The target was a RelE/ParE family toxin from a Campylobacter toxin-antitoxin system, possibly one domain of it: MNYEIIIDTKPNSFLKKLAKTTPKDFNKIDGFLKRLESIQEPLKLPNCTKLVAFSDNRYRWRLGNHRIIAIIAKNQIQIIHIAKRDEKTYG

The starting binder was a nanobody, numbered here sequentially along its chain: EVQLVESGGGLVQAGESLRLSCAASGSGDDLTYMGWYRQPPGKQREGVAAIIFLDRETYAESVKGRFAISKANAKNTVYLQMNSLRPEDTAVYYCKVYWGNKAYWGQGTQVTVSS

This is the structural model for those sequences.
Amino acid sequence: MNYEIIIDTKPNSFLKKLAKTTPKDFNKIDGFLKRLESIQEPLKLPNCTKLVAFSDNRYRWRLGNHRIIAIIAKNQIQIIHIAKRDEKTYG
Amino acid sequence: EVQLVESGGGLVQAGESLRLSCAASGSGDDLTYMGWYRQPPGKQREGVAAIIFLDRETYAESVKGRFAISKANAKNTVYLQMNSLRPEDTAVYYCKVYWGNKAYWGQGTQVTVSS
């Protein structure tokens, strides 16, 4: 198995709301998350950037109008944040 | 605190079935992950099956087609239906949940499959 994907409460709630309010954006994010579940090297994707300002092993994928932030551990991707790219909570 | 109660293990013959259950109890946030790991004798703990975000099911390749994971949301309970059991499925099976952004592990239940 490549990576176990887990998700924090806040990004999980964001996805549930997005599915109802903006299905086109949801479908794009959902399709990408399915790809992460099976891909061998998710950190080498061209839309992936390591967030070096953080002391943990934190990465960002840019996806359409959104970004996905995760912490990477042994065989695990922990999704901690999903937001629109124009949000000021992540630089 | 989150408490996990596992049940359903035991000794069975090859080809038989067992159903594991794990009931999680606590207050507050949603469960965002419910799954099963196992530790075979003398080996490292390995993932078996899980229900992840958006209720998607994942399975280890070695159990696909034989094991089925399910849940009862009203009871915060996850089940593992284990069919066509083989001696290599012998292990201590552990429930894992992710609740309030924190992982919790069950105490483990022994499954022994004799040939």

The site spanned the target's strand residues E4 to I7, Q76 and Q78, loop residue D8, and helical residues including T9, N12, K16, F26, D30, L33, K34 and E37. The binder met it with all three CDR loops and framework Y37. All structures and binding effects here are model predictions, and experiments might show otherwise. Each design was made from, and compared with, the best one so far, called the parent.

## Design 1

In our computational screen, Y33W, K96T, Y98M and G100D together were predicted to weaken binding greatly. In the parent, Y33 (CDR1) hydrogen-bonded to target E4, K96 (CDR3) formed a salt bridge with it, and Y98 (CDR3) hydrogen-bonded to target D8 and Q78. The variant could not be placed reliably. Losing these polar groups while adding an acid near an acidic strand probably hurt, though no single mutation could be blamed.

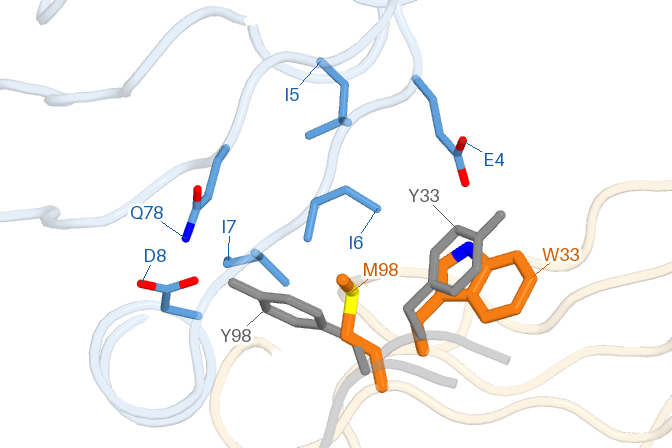
Y98M and Y33W near target E4, I6, D8 and Q78, with old side chains gray, new ones orange and target residues blue. Throughout, dashed lines are the polar contacts of just the one model drawn; only those that persist from model to model count as bonds in the text.

## Design 2

Y98R alone was a plain predicted step back from the parent, with no dependable pose. Besides its hydrogen bonds, the tyrosine had laid its ring against target I6, I7 and D8. Arginine could complement D8 in charge but presumably replaced that ring poorly.

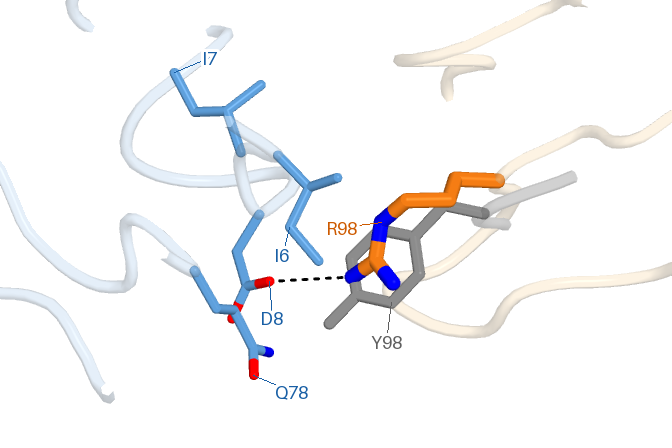
Y98R with target I6, I7, D8 and Q78.

## Design 3

Given Y33R, F53M, R56Q and Y98W, the variant was expected to fall far short of the parent. In CDR2, F53 had rested against target I5, I7 and L33, while R56 formed salt bridges with target D30 and E37. No trustworthy complex emerged, perhaps because ring and charge were lost just as both strand-binding tyrosines changed.

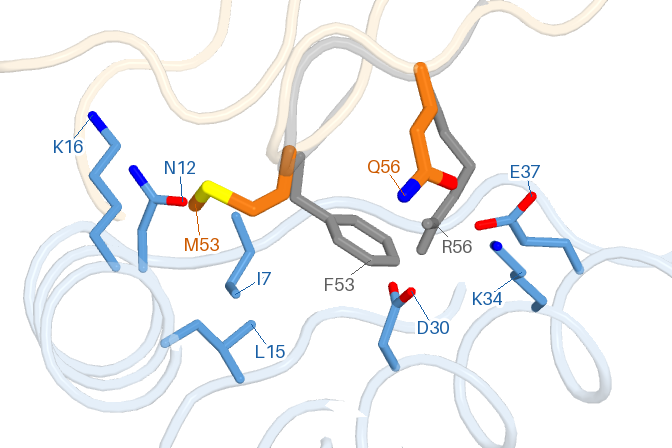
F53M and R56Q laid onto the parent's pose, near target I7, D30, K34 and E37.

## Design 4

L54M was predicted to leave binding about unchanged. At this CDR2 position, both leucine and methionine leaned on target F26, suggesting that either hydrophobic chain could serve.

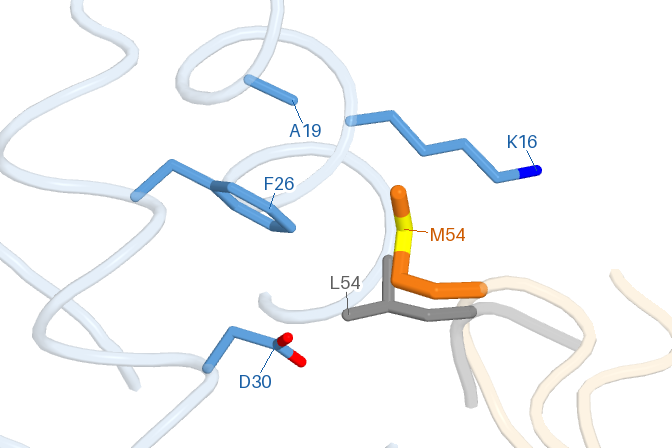
L54M with target K16, A19, F26 and D30.

## Design 5

F53V, R56K, G100T and N101H marked a large predicted regression, and the binder's placement became uncertain. Valine offered much less surface to the target's hydrophobic patch, and lysine kept the charge at 56 without arginine's broad hydrogen-bonding tip. In CDR3, N101 had hydrogen-bonded to target T9, which G100 grazed. Any of these changes might have contributed.

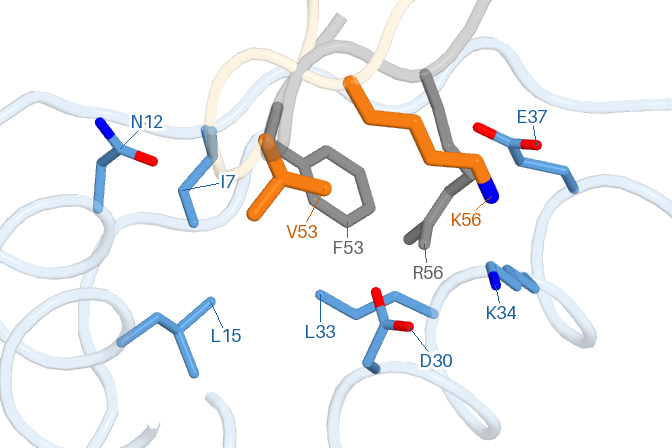
F53V and R56K near target I7, L33, D30 and E37.

## Design 6

With I52E and L54G, the variant was expected to bind far less well than the parent, and it had no credible pose. I52, in CDR2, had brushed target I5 and E37, so glutamate there may have been repelled by E37. Glycine at 54 left no side chain to meet target F26.

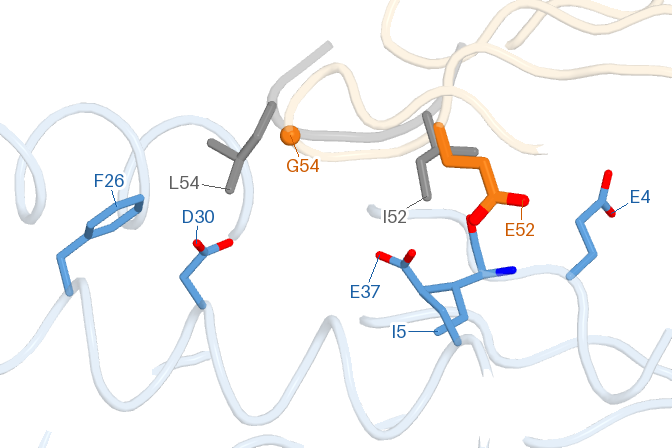
I52E and L54G laid onto the parent's pose, near target I5, F26 and E37.

## Design 7

The screen predicted essentially no change in binding for Y59R. Neither residue at this CDR2 position made lasting contact with the target, which probably explains why so different a side chain was tolerated.

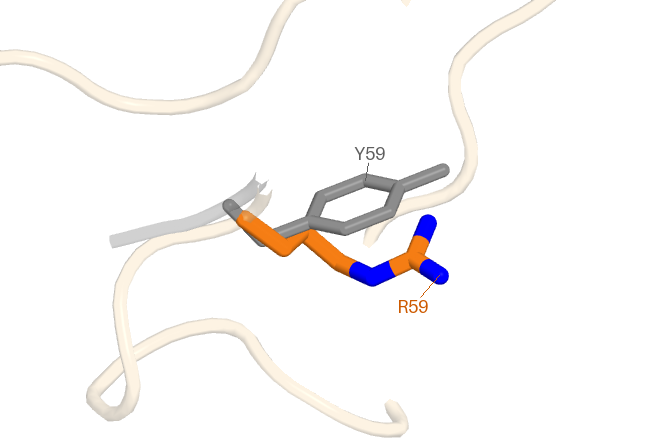
Y59R, with no target residue close enough to draw.

## Design 8

D29E, Y33I, F53Y and L54F amounted to a large predicted setback, without a reliable pose. D29, in CDR1, had no steady partner, but isoleucine at 33 could not keep the hydrogen bond to target E4. The new hydroxyl at 53 and rigid ring at 54 may also have fitted the hydrophobic patch poorly.

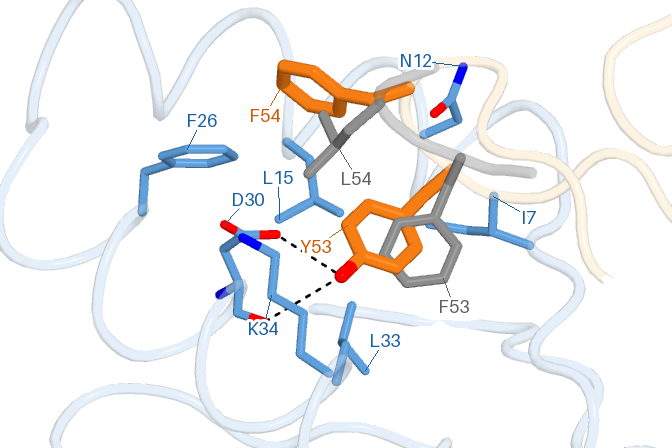
F53Y and L54F near target I7, L15, F26 and L33.

## Design 9

Given T32V and Y33R, the variant was expected to roughly equal the parent. In CDR1, T32 had hydrogen-bonded to the backbone of target I7, whereas valine only skimmed I7 and T9. R33 still lay against target E4 and I6, but its hydrogen bond went to the I5 backbone instead of E4.

The binder shifted. Its R56 lost target K34 and E37, while new hydrogen bonds joined binder D30 to target T9, the L54 backbone to target N12, and Y98 to target E4. Gains and losses apparently balanced, and the parent was kept.

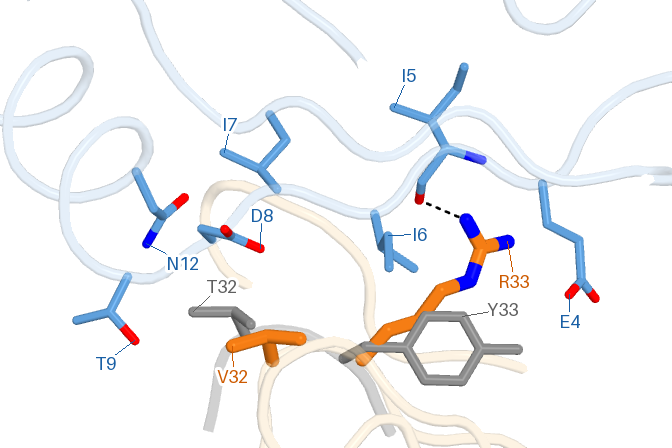
Y33R and T32V with target E4, I5, I6, I7 and T9.

## Design 10

D29N was predicted to weaken binding plainly. Neither residue engaged the target steadily, yet R56 lost its salt bridge to target E37, and Y98 lost its contact with target I7 and hydrogen bond to D8. The effect seemed indirect, perhaps acting through the shape of CDR1.

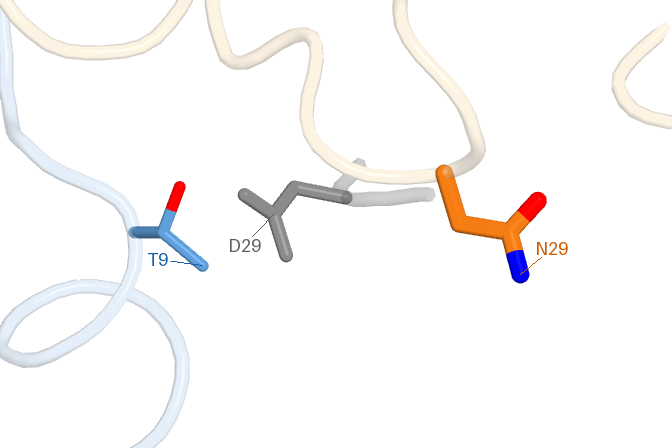
D29N near target T9.

## Design 11

L31I was a plain predicted improvement and was carried forward as the new parent. This CDR1 position had no persistent target contact before or after, so the contacts did not explain the gain.

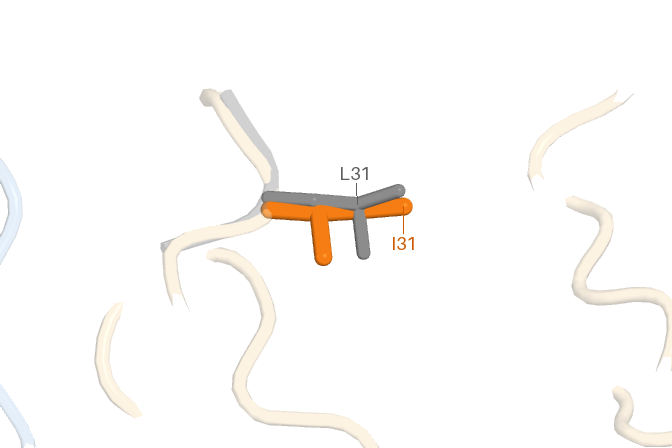
L31I, with no target residue within drawing range.

## Design 12

With D30M, I52V, F53W and L54M, the variant was expected to surpass the parent by far, and all four mutations were carried forward. W53 kept the contacts with target I5, I7 and L33, gave up L15, reached K34 and E37, and hydrogen-bonded to target D30. Tryptophan suited this mixed surface, offering a broad ring and an NH donor that phenylalanine lacks.

M54 touched target K16 as well as F26, and V52 withdrew from the target. The binder's own D30, in CDR1, traded a salt bridge with target K16 for methionine contact with T9. Meanwhile, T32 stopped packing against target I7, and R56 lost its salt bridge to target D30. W53 was a plausible source of the gain, especially as L54M alone had been neutral, but it was never isolated.

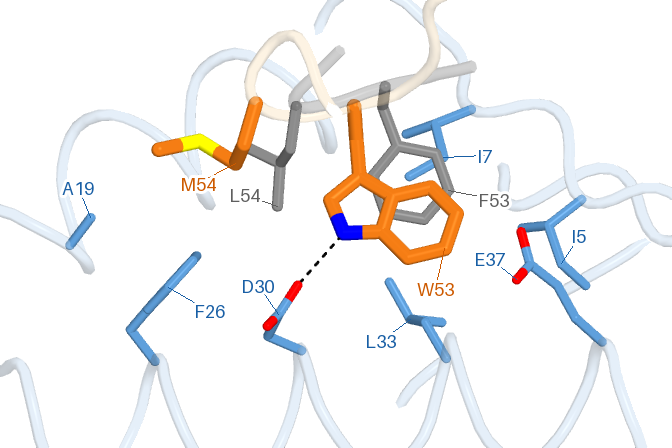
F53W and L54M with target I5, I7, F26, D30, L33 and E37.

## Design 13

In the screen, D29Y, Y33E, K96R and N101R were predicted to weaken binding sharply, leaving no convincing pose. Y33E put a negative charge where a hydroxyl had bonded to target E4, probably causing repulsion. The arginines may also have been too bulky to preserve the K96 salt bridge with E4 and the N101 hydrogen bonds to target T9.

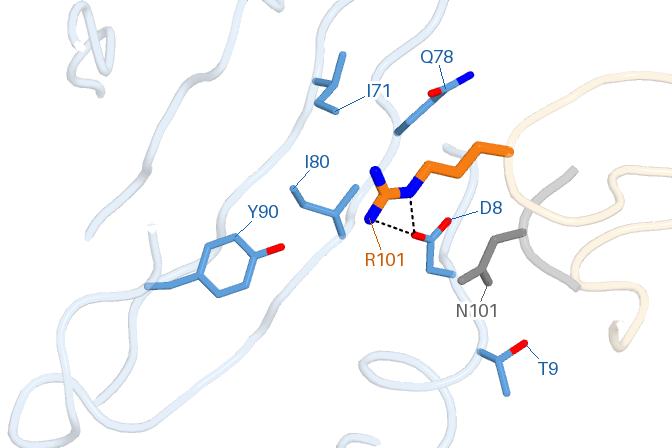
N101R near target D8, T9 and Q78.

## Design 14

G100A and A103T, both in CDR3, gave a plain predicted advance and became part of the parent. A100 lightly touched target T9, while position 103 stayed clear of the target. Around T9, binder T32 gained contact, M30 lost it, and N101 kept only its hydrogen bond to the backbone. Alanine may have steadied the loop, but these small exchanges did not clearly explain the gain.

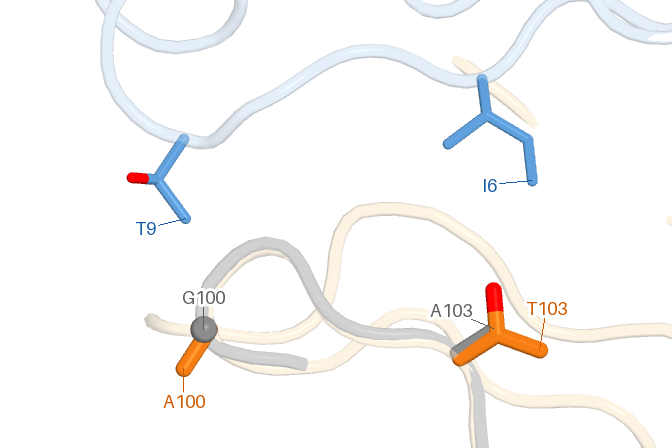
G100A and A103T with target I6 and T9.

## Design 15

Given V52I, W53F, Y98R and W99Y, the variant was expected to fall well short of the parent. Phenylalanine at 53 kept target I5, I7 and L33 but lost K34, E37 and the hydrogen bond to target D30. R98 formed a salt bridge with target D8 and still met I6, but lost I7 and Q78. I52 grazed the target again, T32 regained packing with target I7, and position 99 remained uninvolved. As Y98R had already fared poorly alone, the new salt bridge probably did not repay the loss of the tyrosine.

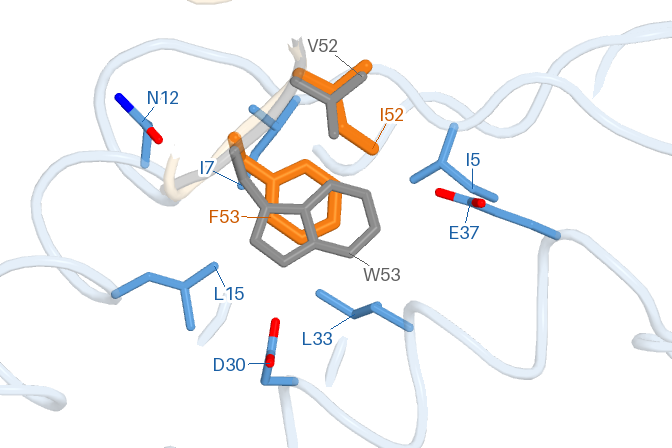
W53F and V52I with target I5, I7, D30, L33 and E37.

## Design 16

R56D and Y98P were predicted to reduce binding greatly, and no reliable complex formed in the model. R56 had sat near the like-charged target K34 but paired with E37, which aspartate would be expected to repel. Proline removed the ring and hydroxyl at 98 and may have distorted CDR3.

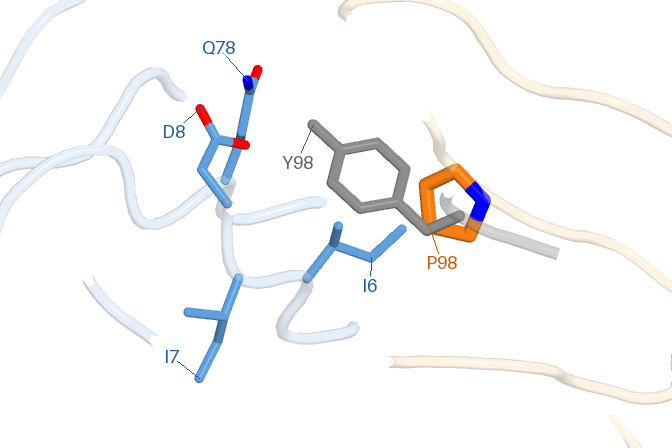
Y98P laid onto the parent's pose, near target I6, I7, D8 and Q78.

## What the predictions favored

Design 14 was the best overall, with a confidently modelled interface and far better predicted binding than the start. It carried D30M, L31I, I52V, F53W, L54M, G100A and A103T.

Its sequence was: EVQLVESGGGLVQAGESLRLSCAASGSGDMITYMGWYRQPPGKQREGVAAIVWMDRETYAESVKGRFAISKANAKNTVYLQMNSLRPEDTAVYYCKVYWANKTYWGQGTQVTVSS

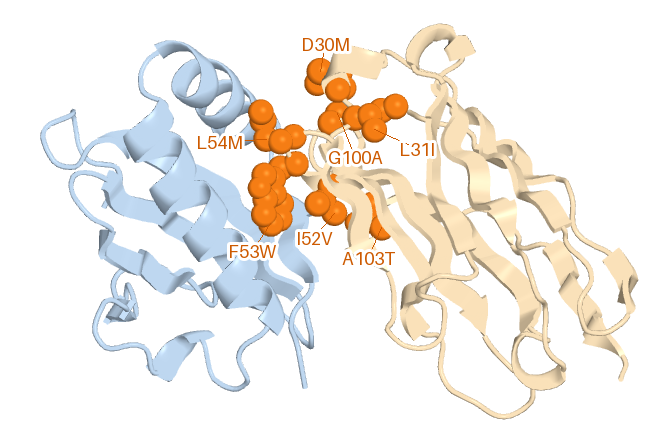
The final complex, with the target pale blue, the binder pale orange and side chains that differ from the start as orange spheres.

Along the target's strand, the predictions favored hydrogen-bond donors and positive charge around E4, supplied by binder Y33, Y37 and K96. They favored tyrosine at 98, covering target I6 and I7 while bonding to D8 and Q78, and every design that replaced it fared worse. Small polar residues, T32 and N101, bonded to the target backbone at I7 and T9, although T32V was tolerated alongside Y33R.

On the helical side, the favored combination was tryptophan at 53, spanning the hydrophobic patch and reaching target D30, leucine or methionine at 54 against target F26, and arginine at 56 facing target E37. Mostly on the evidence of combined mutations, the predictions argued against acids near target E4 or E37, smaller side chains at 53 or 54, and changing several anchoring residues at once. Positions without direct contact also called for care, since the models preferred isoleucine to leucine at 31 and aspartate to asparagine at 29.